Binder replacements against a thioredoxin domain-containing protein

The target is a thioredoxin domain-containing protein from Pseudomonadota.

Target sequence: MPSGDEARAGPPPALGTRIEVPALPLLDGRTLHAADVQGQVVVLYWWASWCPFCAVQTPLMDKLWQAERARGLVLLGLSIDRKPEDAVAYLSKRGYAFPSAWVTPAVQRWLPKPRGLPVTVVLSRERRVVMSEAGQLFPEDVEAIARLL

Starting binder: QINIEDLTEEEIDELSDTIAEQLKRIIKKKGKDKDGDIEKAIKFIIKFFKENGVSDELIEALEKDAESFYEGKFEVNDADKFKEFFIHILKKLQ

A model of the two together, with the target as the first chain:
């Protein structure tokens, strides 16, 4: 039986889709601004602290971001944890440094969460989708992200 | 560490979609080589739950029935069947 908004979740955005990234409050108290993404490759990464496949992919995403941030990669996590404190505690306990927002109703209106976790959407420097994947990325998918820089 | 048995109904539904989407991705990316990766993914899910607060009773039920899903050819419809089995077990044992 379908239920509320979750029953209507669909696939991740199609390749070539243009997505503008709005100003977003981050879990660490900073605000991601439009200037922070200007001219950058942006990786949108939906995750949750309770997600088994995110437990495998998230450390790879943090390593990717730390290695490539100086070359023009922005990673924006989008946590769907019910309590934002669970996302904060998870990142802190694991020592992950990548920026993440919490999926609020405003974030959901901007970009409805695709079905499943993790979900990885990569935007070119021109804000167009060049990778769009539901499910855990394989290592070659992560390598492909770095080659976009 | 979270306790998986404390997840809300909405979170269980999301986790169930997560499992199905992962199995479907393995089918899509691995094609004829998928069977080993399907088995690994299912075993990983069960191990993850065991390590994150799922009762021994639920784990035993999951392990017992999960073998039927990877003993034969695994296809997209089987990902949805595994999702429904998973939802049934978690919701009934809460």
């Amino acid at each position: 039986m379908p239920s509320g908004d979750e029953a209507r979740a669909g696939p991740p955005p199609a390749l070539g889709t243009r997505i503008e990234v709005p100003a977003l409050p981050l879990l660490d108290g900073r605000t991601l601004h439009a200037a922070d993404v200007q001219g950058q490759v942006v990786v949108l990464y939906w995750w949750a602290s309770w997600c088994p496949f995110c437990a495998v992919q998230t450390p790879l995403m943090d390593k990717l971001w730390q290695a490539e941030r100086a070359r023009g990669l922005v990673l924006l996590g989008l946590s769907i944890d019910r309590k934002p404190e669970d996302a904060v505690a998870y990142l802190s306990k694991r020592g992950y440094a990548f920026p993440s927002a919490w999926v609020t109703p405003a974030v959901q209106r901007w970009l409805p969460k695709p079905r499943g976790l993790p979900v990885t959407v990569v935007l070119s420097r021109e804000r167009r989708v060049v990778m769009s994947e539901a499910g855990q990325l394989f290592p070659e998918d992560v390598e492909a992200i770095a080659r976009l820089l | 560490q979270i306790n998986i048995e404390d997840l809300t109904e909405e979170e269980i539904d999301e986790l169930s979609d997560t499992i199905a989407e992962q199995l479907k991705r393995i089918i899509k990316k691995k094609g004829k080589d998928k069977d080993g990766d399907i088995e690994k993914a299912i075993k990983f899910i069960i191990k993850f739950f065991k390590e994150n607060g799922v009762s021994d009773e639920l784990i035993e039920a999951l392990e017992k029935d999960a073998e039927s899903f990877y003993e034969g050819k695994f296809e997209v419809n089987d990902a949805d069947k595994f999702k429904e089995f998973f939802i049934h077990i978690l919701k009934k044992l809460q």

All structures and binding outcomes here are model predictions, and experiments might show something different.

Round 1. What p.Glu11Arg and p.Lys29Leu produce together is weaker predicted binding. Both sit in the binder's first helix and give up a salt bridge, Glu11 with target Arg82 and Lys29 with target Asp141. Arg11 lies against target Trp50 instead, while Leu29 keeps the contact with target Phe138. Losing charge pairs is a plausible cost, but neither replacement can be blamed alone. The starting design remains the incumbent.

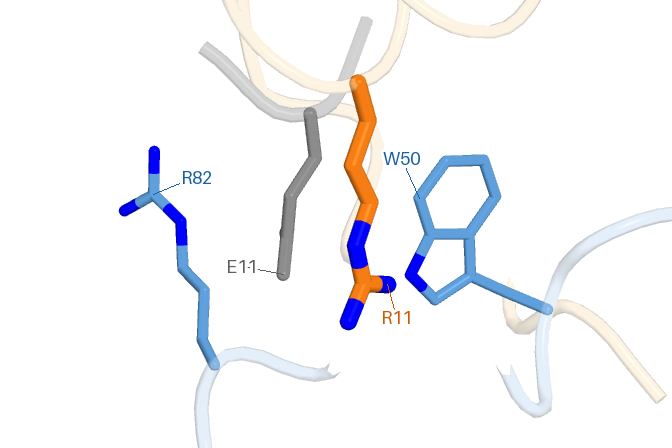
Binder p.Glu11Arg near target Trp50 and Arg82, with the old side chain gray, the new one orange and target residues blue. These views use one predicted model apiece and draw its polar contacts as dashes; the description keeps to bonds found in a majority of the models.

Round 2. Swapped into the incumbent, p.Thr18Ser boosts predicted binding. Serine keeps threonine's contacts with target Phe53 and Leu117, including the hydrogen bond to the Leu117 backbone, and adds target Gly116. Binder Glu14 and Ile19 also gain contacts. Dropping a methyl group while keeping the hydroxyl probably lets the first helix settle more snugly against this target loop. Ser18 is carried forward.

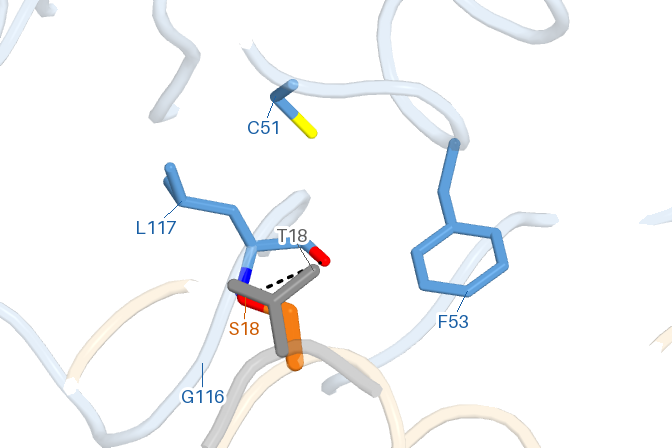
Binder p.Thr18Ser with target Phe53, Gly116 and Leu117.

Round 3. For this binder, p.Leu15Arg is predicted to hinder binding. Leucine, in the first helix, rests on target Trp50 and Pro52, whereas arginine reaches only Trp50. Binder Glu14 also loses its hydrogen bond to the backbone of target Gly116. A long, charged side chain seems a poor match for this nonpolar patch, and Leu15 stays.

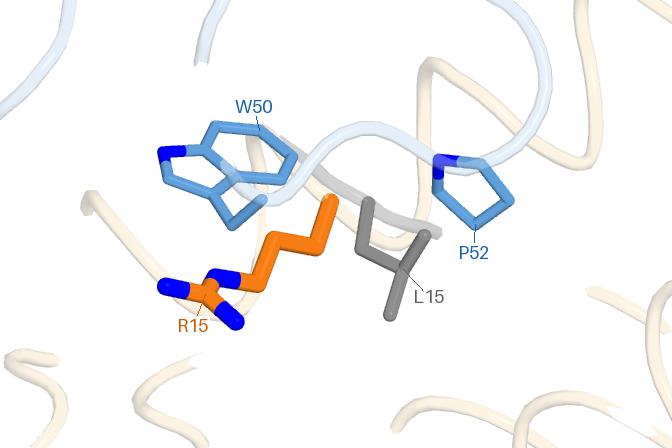
Binder p.Leu15Arg beside target Trp50 and Pro52.

Round 4. With p.Glu14Asp, the result is essentially unaltered binding in the model. Glutamate touches target Trp50, Ile80 and Leu117, pairs with target Lys113 and hydrogen-bonds to the backbone of target Gly116. The shorter aspartate retains only Trp50 and Ile80, so those polar links may be worth less than they look. The incumbent keeps Glu14.

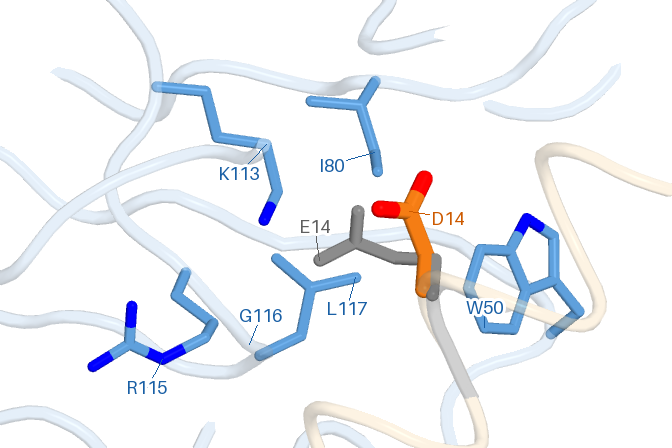
Binder p.Glu14Asp among target Trp50, Ile80, Lys113, Gly116 and Leu117.

Round 5. Introduced together, p.Gln22Asn and p.Lys30Leu severely impair predicted binding. Like glutamine, Asn22 touches target Phe53 and hydrogen-bonds to the backbone of target Gln136, and it even adds a bond to the backbone of target Leu117. Leu30, however, loses lysine's contact with target Phe138. Elsewhere, binder Arg25 leaves target Leu137 and binder Phe44 leaves target Val56. The shorter amide may pull the helix out of position, although the two effects cannot be separated. Neither replacement is kept.

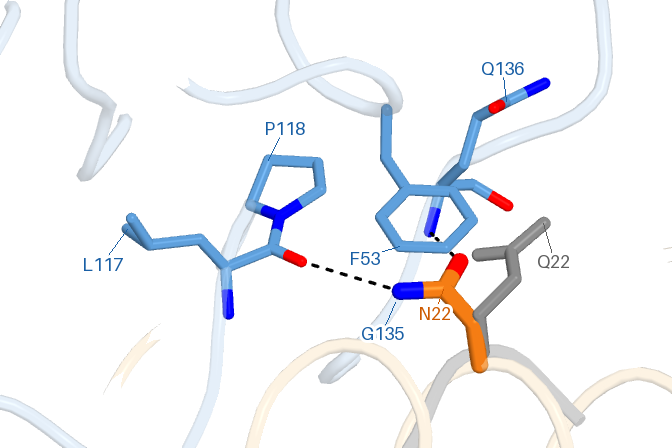
Binder p.Gln22Asn with target Phe53, Leu117, Gly135 and Gln136.

Round 6. The pair p.Glu11Lys and p.Phe48Leu is computed to be about binding-neutral. In this incumbent, Glu11 simply lies against target Trp50, and lysine does likewise. In the second helix, Leu48 extends phenylalanine's contact with target Pro52 to target Phe53 and Val56. Binder Glu10 gains a salt bridge with target Arg82, while binder Leu15 loses target Trp50. Gains and losses may cancel, and the incumbent stands.

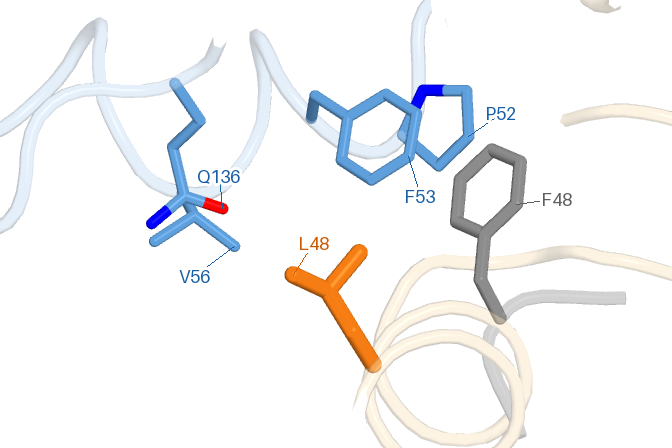
Binder p.Phe48Leu near target Pro52, Phe53 and Val56, with the old binder laid onto the new pose.

Round 7. What p.Arg25Asn yields is weaker modelled binding. Arginine reaches from the first helix across target Glu133, Gly135 and Leu137, forming salt bridges with target Glu133 and Asp141. Asparagine only grazes target Ala134. It is presumably too short to cover this surface, and it offers no charge in compensation. Arg25 stays.

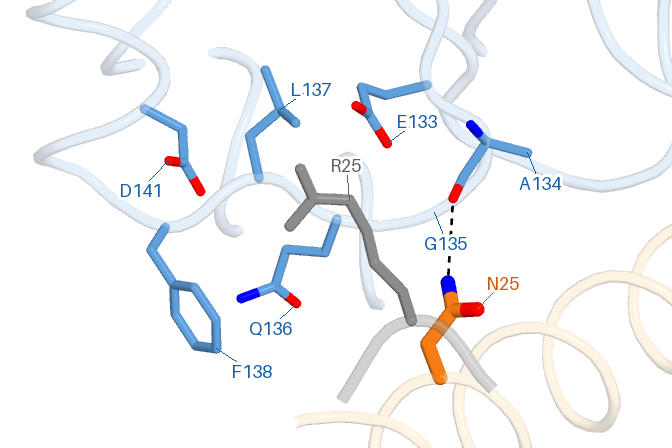
Binder p.Arg25Asn facing target Glu133, Ala134, Leu137 and Asp141.

Round 8. Placed in the incumbent, p.Glu14Met does not appreciably alter predicted binding. Methionine preserves the packing against target Trp50, Ile80 and Leu117 but gives up the salt bridge and backbone hydrogen bond. Binder Glu10 takes over the pairing with target Lys113. As with aspartate, the position appears tolerant, and Glu14 is retained.

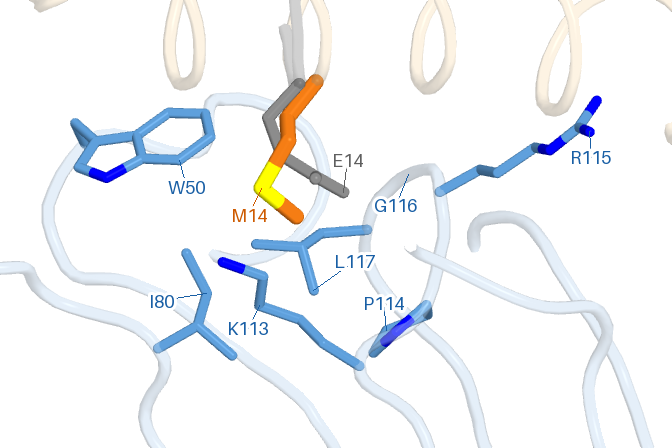
Binder p.Glu14Met with target Trp50, Ile80, Lys113 and Leu117.

Round 9. For this binder, p.Asp17His with p.Ser18Val greatly hinders predicted binding. His17 trades aspartate's contact with target Arg115 for one with target Glu6. Val18 touches the same residues as serine but loses the hydrogen bond to the backbone of target Leu117, and binder Glu14 slips away from target Ile80, Gly116 and Leu117. Valine is branched like threonine and lacks a hydroxyl, so it plausibly leaves a backbone group unsatisfied, though His17 may share the blame. Both are discarded.

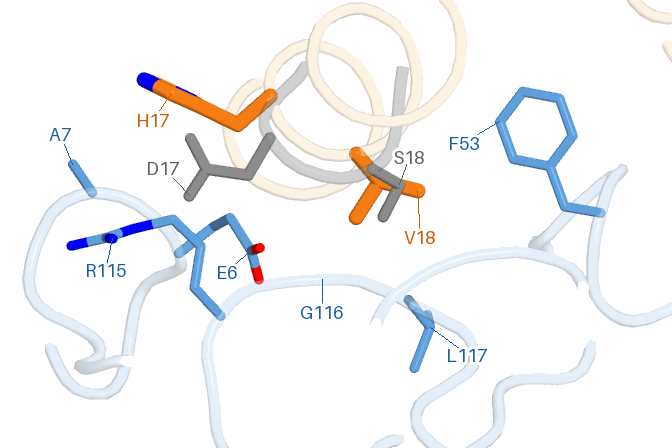
Binder p.Ser18Val and p.Asp17His near target Glu6, Phe53, Arg115 and Leu117.

Round 10. The combination of p.Glu14Asp and p.Glu21Tyr leaves computed binding about the same. This time Asp14 keeps the polar links to target Lys113 and Gly116 and lets go of target Trp50 and Ile80, suggesting more than one workable arrangement. Tyr21, further along the helix, still lies on target Arg115 and Ala134 but cannot form glutamate's salt bridge with Arg115. The incumbent is unchanged.

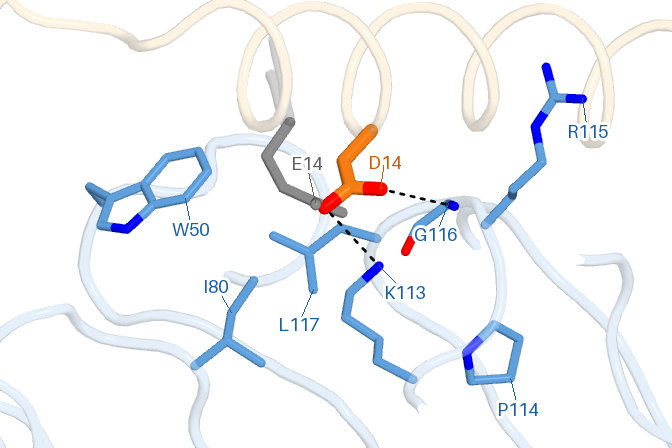
Binder p.Glu14Asp beside target Trp50, Ile80, Lys113 and Gly116.

Round 11. Swapping in p.Leu7Phe and p.Glu21Lys makes no real difference to predicted binding. In the binder's opening loop, phenylalanine touches target Trp50 just as leucine does. Lys21 keeps the contacts with target Arg115 and Ala134 while losing the salt bridge. Since even a charge reversal passes here, that bridge probably contributes little. Neither replacement is adopted.

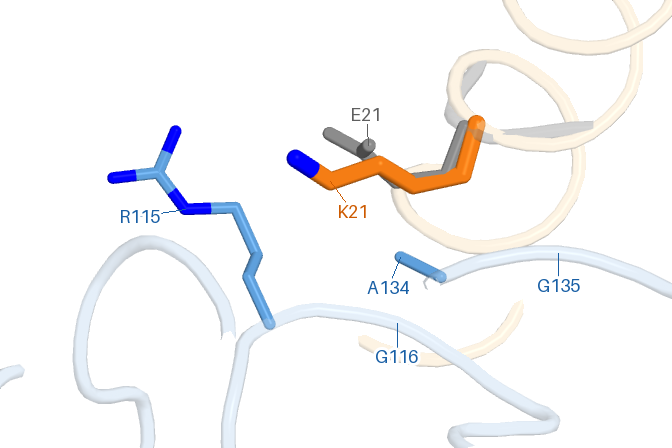
Binder p.Glu21Lys next to target Arg115 and Ala134.

Round 12. Together, p.Leu7Phe and p.Arg25Phe help binding in the model. Phe7 again rests on target Trp50. Phe25 surrenders arginine's salt bridges but spreads over target Glu133, Gln136, Leu137 and Phe138, and binder Asp37 now reaches Phe138 too. Alongside the asparagine result, this suggests that position 25 needs bulk more than charge, with an aromatic ring suiting the nearby leucine and phenylalanine. Phe25 is the likelier contributor, given round 11, but it is never tested alone. Both enter the incumbent.

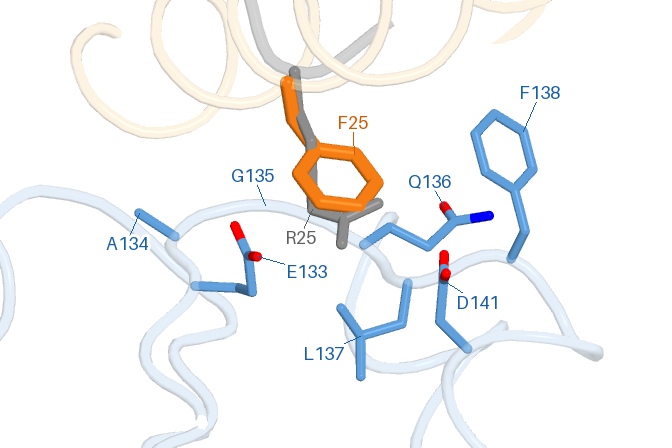
Binder p.Arg25Phe against target Glu133, Gln136, Leu137 and Phe138.

Round 13. What p.Ile2Val and p.Asp56Glu deliver is practically unchanged predicted binding. Valine maintains isoleucine's contact with target Trp50 from the opening loop. Position 56, in the third helix, has no stable target contact with either acid. Both replacements are chemically conservative, and the incumbent stays as it is.

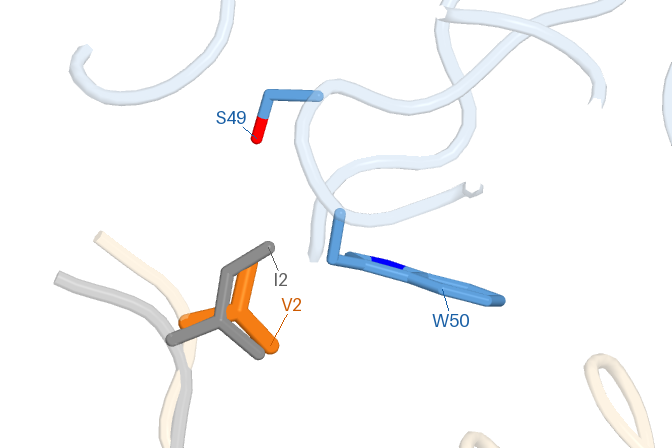
Binder p.Ile2Val near target Ser49 and Trp50.

Round 14. Introduced by itself, p.Phe48Leu impairs modelled binding. Phenylalanine sits against target Pro52, which leucine now only brushes. Binder Leu15 loses target Trp50, and binder Phe44 loses target Val56. The ring may support the surrounding nonpolar cluster. Leucine's wider contacts in round 6 come with a different background and a partner replacement, so its fit seems to depend on context. Phe48 stays.

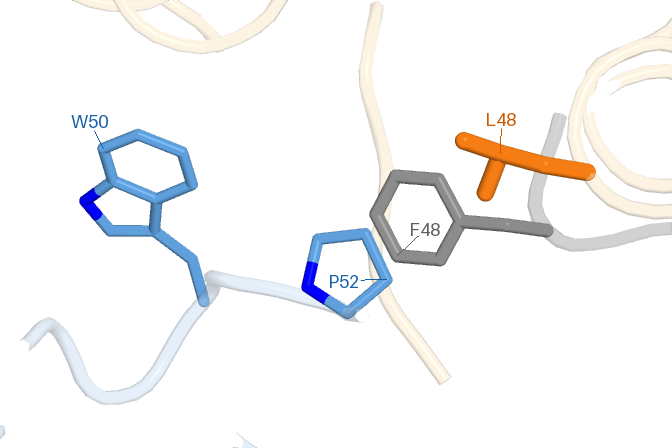
Binder p.Phe48Leu beside target Trp50 and Pro52.

Round 15. For this binder, p.Asp65Tyr with p.Ile87Leu is predicted to help binding. The positions lie in the third and fourth helices, and neither holds a stable target contact before or after. The contacts therefore do not explain the gain, and an indirect effect through the binder's fold is only a guess. Both are carried forward.

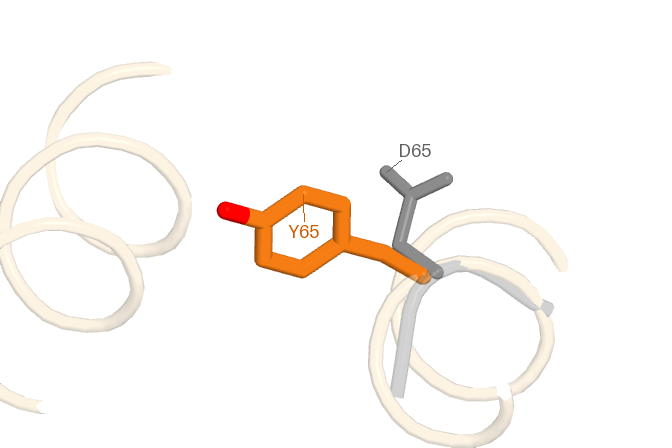
Binder p.Asp65Tyr, with no target residue close enough to be drawn.

The best design overall combines p.Leu7Phe, p.Thr18Ser, p.Arg25Phe, p.Asp65Tyr and p.Ile87Leu. Its predicted binding is far better than the starting design's, and its interface is modelled with confidence.

Final binder: QINIEDFTEEEIDELSDSIAEQLKFIIKKKGKDKDGDIEKAIKFIIKFFKENGVSDELIEALEKYAESFYEGKFEVNDADKFKEFFLHILKKLQ

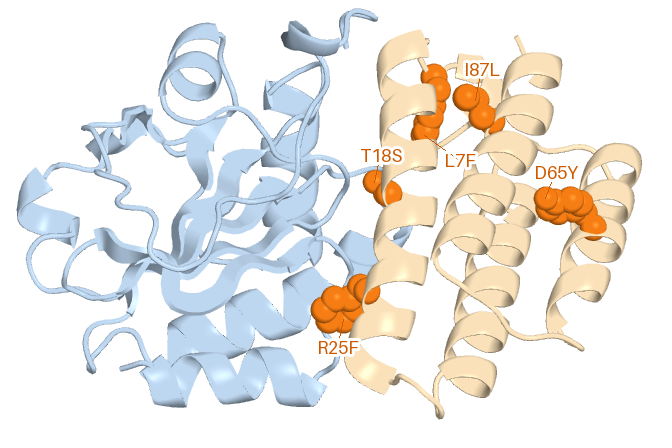
The whole final complex, with the target pale blue, the binder pale orange and side chains that differ from the start as orange spheres.

For this target, the predictions favor nonpolar cover over its Trp50, Pro52, Phe53 and Val56, supplied chiefly by binder Leu15, Phe44 and Phe48. They favor a small hydroxyl side chain at binder position 18, beside the backbone of target Leu117, and a large side chain at 25, where phenylalanine meets target Leu137 and Phe138. Binder Gln22 and Lys30 are worth retaining on the evidence of their joint replacement, while positions 14 and 21 tolerate varied chemistry. The predictions argue against arginine at 15, asparagine at 25 and leucine alone at 48. Less certainly, because these come from paired replacements, they also disfavor His17 with Val18, and Arg11 with Leu29.